The target is a Methanosarcinales protein annotated as the alkaline phosphatase synthesis transcriptional regulatory protein PhoP.

Target sequence: MPLINVVDDDESIRFMLKLILERAGYDVVEAESGEECLEKFDSIRPDLILLDIKMTGIDGWDVCKQIKERIPAILIPISMLSGMKTEGDLRRSFEYAHADAHIKKPFDRRELLDTVKILLEKSSRS

The site spans helix, strand and loop surfaces, mixing charged side chains with hydrophobic ones. The binder is a nanobody with three variable loops, CDR1 to CDR3, on a supporting framework.

Starting sequence: QVQLVESGGGLVQAEGSLRLSCLVSGDISFNYPMGWYRQAPGKQREFVARISSDGSAKYADSVRGRFTISKDNSKKTLYLQMGSLQPEDTAVYYCRLLSTPDYWGQGTQVTVSS

Predicted starting complex, target first:
């Protein structure tokens, strides 16, 4: 069963994501901030990170960039979560942060689960 | 109060076997993923094995084929069966409950002599 790290400072968003993902057959571990994510992700060894962009403290783009730089031999797929999906936001997610996906809030449950499945399948090949 | 208590560590010769246990006590579900980690002197704590809530397992490459993680839901106990032990397996072994918040055990020493 894949382990998904859900990183968002909004408790309601974390609760909703946990409910959706657990019902779909995934294990979930939460982080309330980008700092907590950076402190713990290496020891958690998640199979996927869902990462909110706008958080108090370090933002999700910088978190994603730091993870991708710190463990280049370990490919953990990261999807950004955003209230907006502007061209500039997509460019920053993919070109600056090197994210593997970008999902708009509020979530379409099917789109969320399809994206998660695709990302998990890609990481299992490497 | 949630507590994780490891046992089963000790001194063993190379190629030997040990079985570690981690008893989870307190008012908490045993449905969370759990894992074993280890820290050798002068090294960072490293992943060893994880068991998912459904009982499926994942291993670090260094222990694959030699170690087996398992759990007994009725006893709220996590296990690590360690076979073909080598001196490089010498470390303090920690169990972890991957809940929110997460919990760690105190650690149990495993020493493998040549």
């Amino acid at each position: 069963m894949p382990l998904i790290n859900v990183v968002d400072d909004d408790e309601s968003i974390r609760f909703m994501l946990k409910l959706i993902l657990e019902r779909a057959g995934y294990d979930v571990v939460e982080a309330e901030s980008g700092e907590e994510c950076l402190e713990k992700f290496d020891s958690i060894r998640p199979d996927l990170i869902l990462l909110d962009i706008k958080m108090t403290g370090i933002d999700g783009w910088d978190v994603c960039k730091q993870i991708k730089e710190r463990i280049p031999a370990i490919l953990i797929p990261i999807s950004m979560l955003s209230g907006m999906k502007t061209e500039g936001d997509l460019r920053r997610s993919f070109e600056y942060a090197h994210a593997d996906a970008h999902i708009k809030k509020p979530f379409d449950r099917r789109e969320l689960l399809d994206t998660v499945k695709i990302l998990l399948e890609k990481s299992s090949r490497s | 109060q949630v507590q994780l208590v490891e046992s089963g560590g000790g001194l063993v010769q190379a190629e030997g076997s040990l079985r570690l246990s981690c008893l989870v006590s307190g008012d908490i579900s045993f449905n969370y993923p759990m894992g074993w980690y280890r820290q050798a002197p002068g090294k960072q704590r490293e992943f060893v094995a994880r068991i998912s809530s459904d009982g499926s397992a994942k291993y670090a490459d260094s222990v694959r084929g030699r170690f087996t993680i398992s759990k007994d839901n009725s006893k709220k106990t996590l296990y690590l069966q360690m076979g073909s032990l080598q001196p490089e397996d010498t470390a303090v072994y920690y169990c972890r409950l991957l809940s929110t918040p997460d919990y760690w055990g105190q650690g149990t020493q495993v020493t493998v002599s040549s």

Numbering is sequential along each chain, with no antibody scheme. At the start, CDR2 lies against target M1, L3, D27 and D47, CDR3 reaches target E30 and K40, and the framework meets target S43 and R45. Nothing here is measured in a lab: the structures are computed, and each effect is judged by how a prediction model rates the interface.

## Round 1

What does S29D, in CDR1, do to the starting design?

Predicted binding is about unchanged. Neither serine nor aspartate keeps a steady contact with the target, so the added charge seems to have no partner. The starting sequence remains the working design.

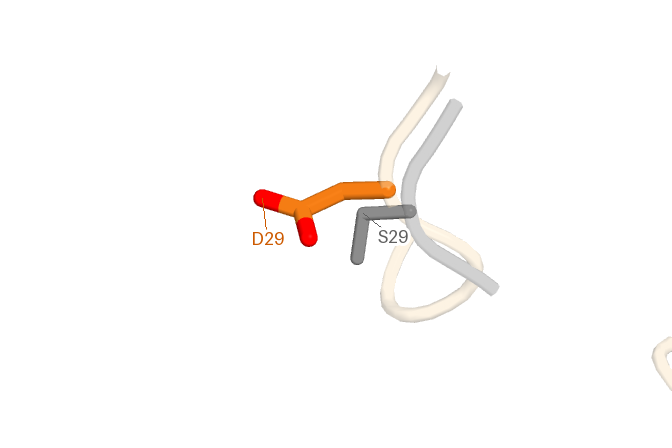
S29D is shown with no target residue near enough to draw; in the close-ups, old side chains are gray, new ones orange and target residues blue. The close-ups each come from a single predicted structure, whose polar contacts are dashed; the description keeps to bonds found in a majority of the models.

## Round 2

How does S53A, in CDR2, fare?

It is predicted to impair binding and is dropped. Binder S53 hydrogen-bonds to target D27 through both backbone and side chain, whereas the alanine variant cannot be placed with confidence. The missing hydroxyl, a good partner for a carboxylate, is the likely cause.

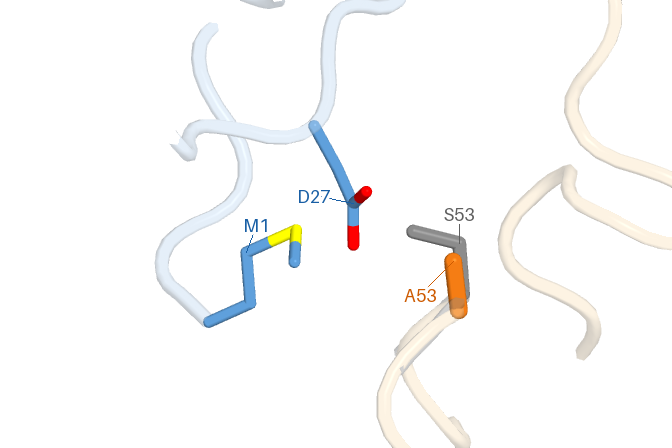
S53A appears beside target M1 and D27.

## Round 3

What follows from pairing M34K in CDR1 with S52G in CDR2?

Predicted affinity increases, and both substitutions enter the working design. Binder position 34 has no stable target contact before or after. Binder S52 rests against target M1 and hydrogen-bonds to its backbone, while glycine only grazes target D27. These contacts do not explain the gain, and neither substitution can be credited alone.

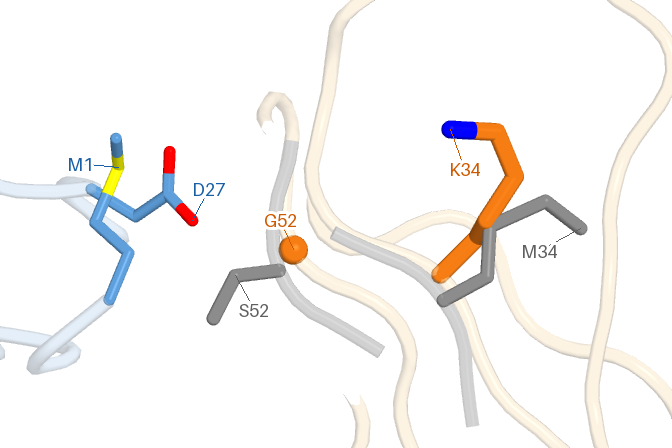
S52G and M34K are drawn with target M1 and D27.

## Round 4

Does S56R, in CDR2, help or hurt?

The variant scores far below the working design and is discarded. Binder S56 hydrogen-bonds to the backbone of target M1; with arginine, no reliable binding arrangement emerges. A short hydroxyl side chain may be what reaches this backbone at the proper distance.

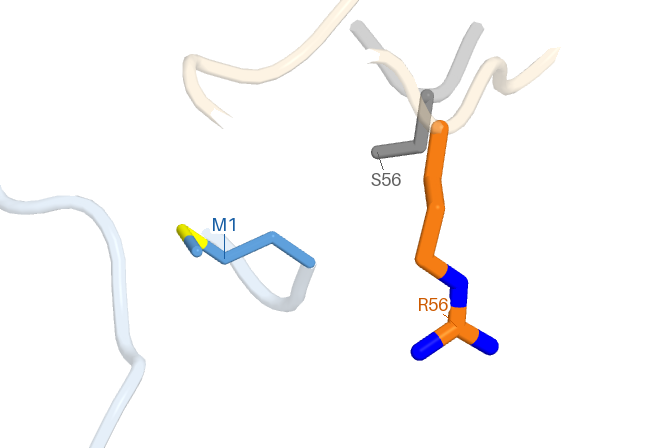
S56R is seen next to target M1.

## Round 5

What happens with Y32F in CDR1 and S53L in CDR2?

The pair is predicted to bind far worse, so neither stays. Binder Y32 only brushes target K18, while binder S53 holds target D27. The variant's placement is uncertain. Round 2 makes the lost serine hydroxyl the stronger suspect, although the two effects are not separated.

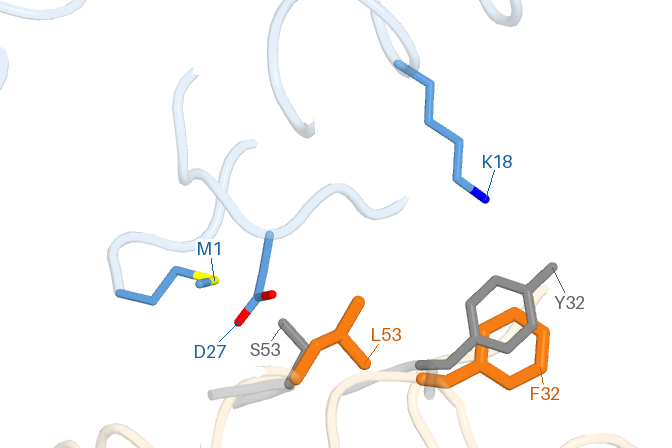
S53L and Y32F are shown with target M1, K18 and D27.

## Round 6

What is the effect of R50V, in CDR2?

Predicted affinity decreases sharply, and arginine stays. Binder R50 lies against target L3, hydrogen-bonds to the backbone of target I44 and R45, and forms a salt bridge with target D47. Valine lacks the reach, donors and charge for this, which probably explains why the variant finds no convincing fit.

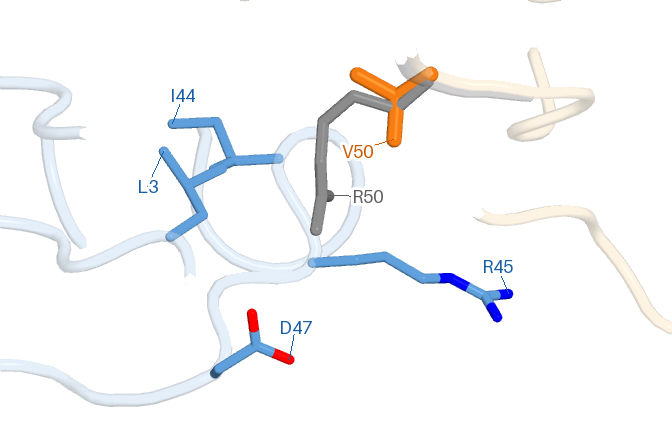
R50V is laid onto the earlier design's pose, among target L3, I44, R45 and D47.

## Round 7

How do S56I in CDR2 and D102T in CDR3 fare together?

They are predicted to impair binding severely and are set aside. Isoleucine cannot reproduce the serine hydroxyl's bond to target M1, and neutral threonine cannot replace the salt bridge from binder D102 to target K40. Either loss could matter, and the modelled complex is too uncertain to say more.

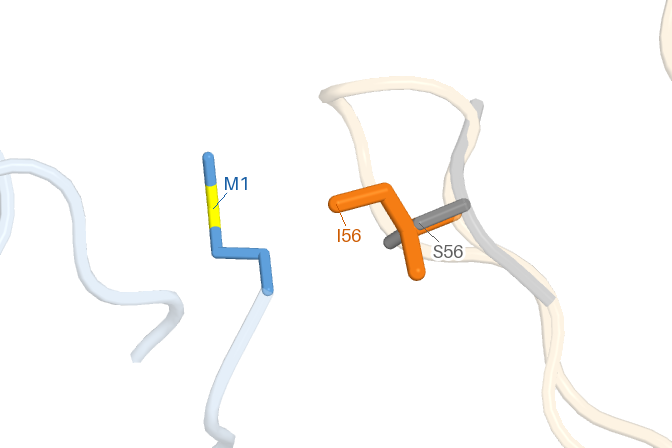
S56I is overlaid on the earlier design's pose, near target M1.

## Round 8

What comes of P33V in CDR1 with D102W in CDR3?

This combination scores far below the working design, which stands. Binder P33 sits against target D27 and binder D102 pairs with target K40, but their replacements have no dependable placement. Losing proline's rigid ring or trading a charge for aromatic bulk could each be responsible.

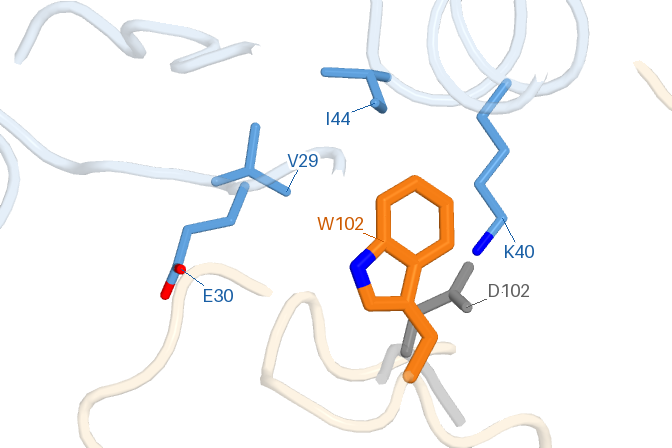
D102W is drawn with target V29, E30, K40 and I44.

## Round 9

What does Y32N, in CDR1, do?

It is predicted to improve binding and joins the working design. Tyrosine and asparagine both make only glancing contact with target K18. A smaller polar residue apparently suits this edge of the interface, though the contacts do not reveal why.

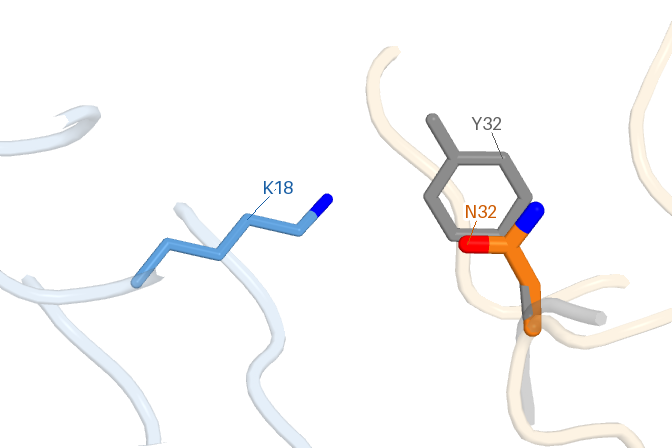
Y32N appears beside target K18.

## Round 10

What results from K58D in CDR2 with R96Y and T100S in CDR3?

Predicted affinity increases greatly, and all three pass into the working design. Binder R96 hydrogen-bonds to target S43, whereas Y96 lies against target I44, a hydrophobic partner suited to its ring. Binder T100 rests on target E30, whereas S100 hydrogen-bonds to both E30 and K18 of the target.

Framework contacts change too. Binder R45 now meets target S43, and binder F47 gains contact with target I44 and a backbone-to-backbone hydrogen bond with target D42. Binder Y37 loses its bond to the backbone of target S43.

K58D looks unfavorable, since it replaces a salt bridge to target D47 with neighboring negative charges. The new packing and hydrogen bonds may outweigh that cost, but no substitution is tested separately.

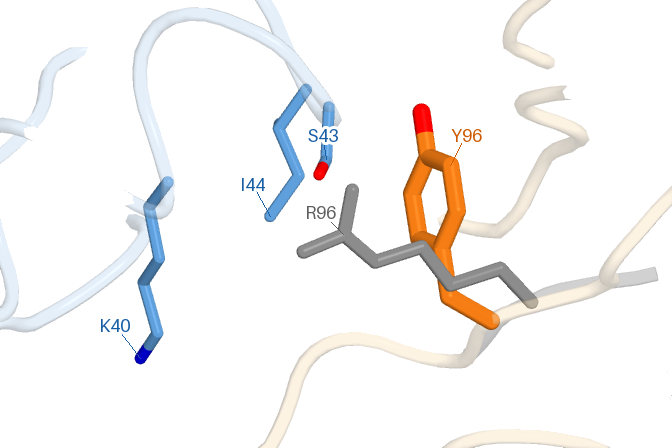
R96Y is shown with target K40, S43 and I44.

## Round 11

Do S56G in CDR2 and Y96W in CDR3 help or hurt?

The variant is predicted to bind much worse and is not kept. Its contacts cannot be assigned reliably. Glycine removes the hydroxyl facing target M1, and tryptophan may be too large for the space tyrosine occupies against target I44.

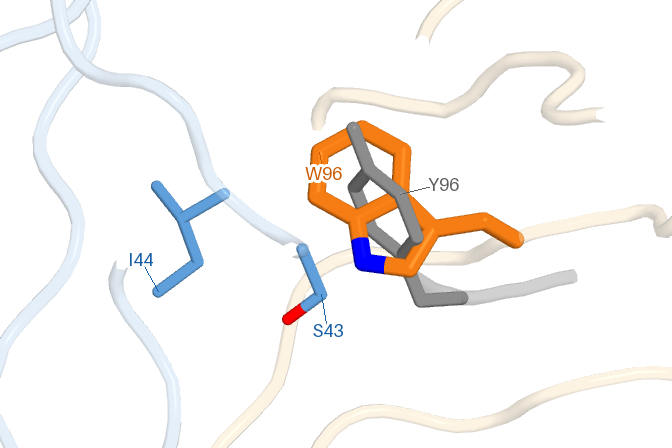
Y96W is seen with target S43 and I44.

## Round 12

How does S53M in CDR2 fare alongside Y96F and L98F in CDR3?

Predicted affinity decreases steeply, and all three are dropped. In the working design, binder S53 bonds to target D27, binder Y96 touches target I44, and binder L98 nestles among target L3, V29 and I44. The variant has no trustworthy fit, perhaps because it loses a hydroxyl bond or crowds that hydrophobic patch.

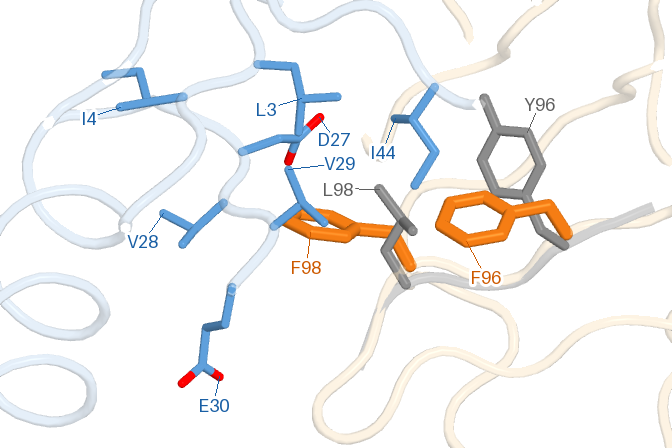
L98F and Y96F are laid onto the earlier design's pose, with target residues including L3, V29 and I44.

## Round 13

What happens when S53L and D58G in CDR2 accompany D102M in CDR3?

The set scores far below the working design and is discarded. Binder D58 and D102 lie near like charges, target D47 and E36 respectively, so removing them might ease repulsion. However, the side-chain bond to target D27 and the salt bridge to target K40 also become impossible, which may be why no clear binding mode emerges.

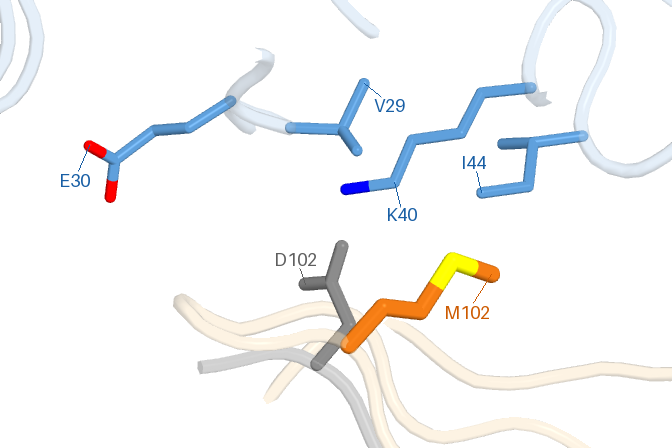
D102M is overlaid on the earlier design's pose, with target V29, E30, K40 and I44.

## Round 14

What do D54I in CDR2 and L98I in CDR3 do?

Together they are predicted to impair binding greatly, and neither is retained. Binder D54 leans on target M1 and binder L98 covers the hydrophobic patch; the new contacts are uncertain. Isoleucine branches closer to the backbone than leucine and may fit the patch poorly, but D54I could equally be responsible.

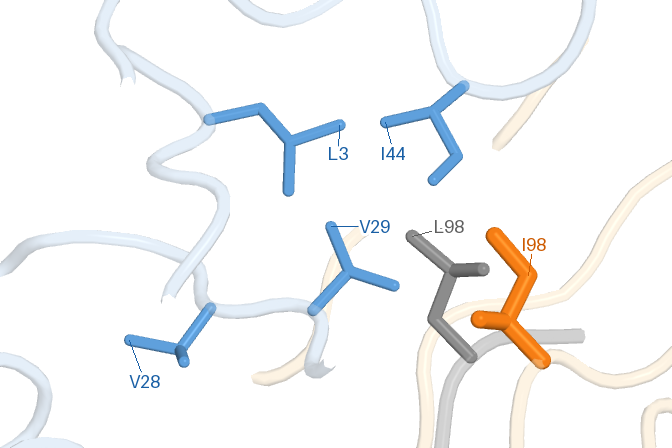
L98I is drawn with target L3, V28, V29 and I44.

## Round 15

What is the effect of G52I and D54S in CDR2 with L98F in CDR3?

The trio is predicted to bind far worse, leaving the working design unchanged. No secure placement is found. Isoleucine adds bulk where glycine skims target D27, serine alters the residue against target M1, and phenylalanine enlarges the one on the hydrophobic patch. Crowding is plausible but unproven.

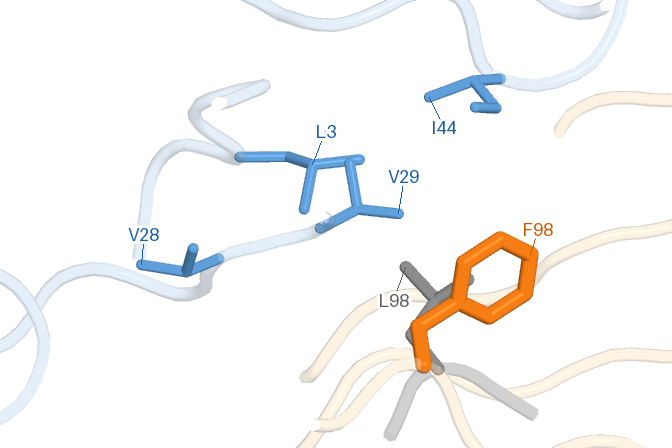
L98F appears with target L3, V28, V29 and I44.

## Round 16

How does R50I, in CDR2, fare?

It scores far below the working design and is dropped. As with valine, the model cannot settle on a complex. Isoleucine could in principle touch target L3, so the result suggests that arginine's bonds to the target backbone and D47 are the hard part to replace.

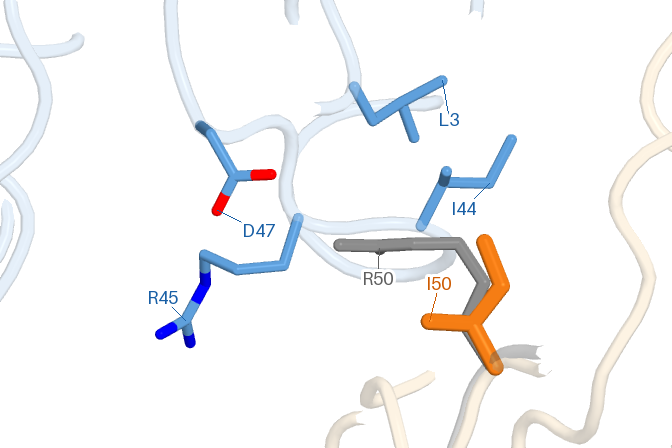
R50I is laid onto the earlier design's pose, beside target L3, I44, R45 and D47.

## Round 17

What does S56L, in CDR2, do?

Predicted affinity decreases sharply, and serine stays. Leucine's side chain cannot hydrogen-bond to the backbone of target M1, and the variant's position is unresolved. Every replacement tried here lacks the hydroxyl, which points to that bond as the likely need.

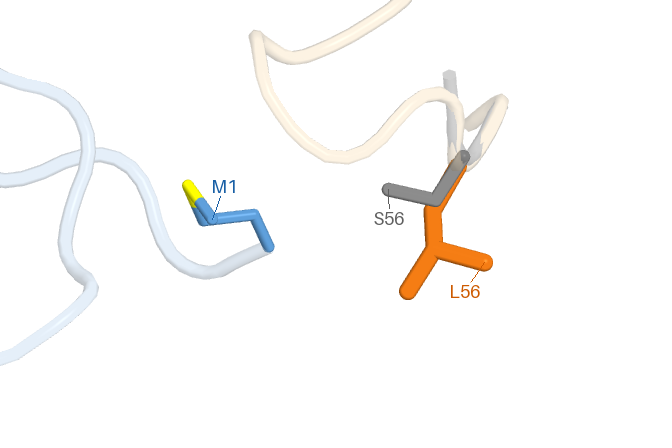
S56L is shown next to target M1.

## The resulting design

The best design overall comes from round 10 and is predicted to bind far better than the start, with a confidently modelled interface. It carries Y32N, M34K, S52G, K58D, R96Y and T100S.

Final sequence: QVQLVESGGGLVQAEGSLRLSCLVSGDISFNNPKGWYRQAPGKQREFVARIGSDGSADYADSVRGRFTISKDNSKKTLYLQMGSLQPEDTAVYYCYLLSSPDYWGQGTQVTVSS

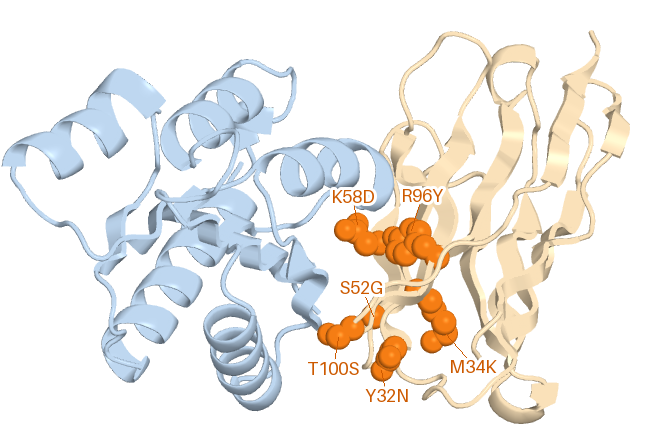
The whole final complex shows the target in pale blue and the binder in pale orange, with side chains that differ from the start as orange spheres.

## What this target wants

The predictions favor specific polar contacts from binder CDR2: arginine at 50 for target D47 and the nearby backbone, and serines at 53 and 56 for target D27 and M1. Single substitutions support each of these.

In binder CDR3, they favor tyrosine at 96 against target I44, leucine at 98 on the hydrophobic patch, serine at 100 for target K18 and E30, and aspartate at 102 for target K40. This evidence comes only from combined substitutions, as does that for binder K34, G52 and D58. Binder framework residues Y37, R45, F47 and W104 add packing around target S43 and I44, and asparagine is preferred to tyrosine at binder position 32.

The predictions argue most clearly against trading binder R50 for a hydrophobic residue or removing the hydroxyls at 53 and 56, and more tentatively against reshaping binder L98 or neutralizing D102.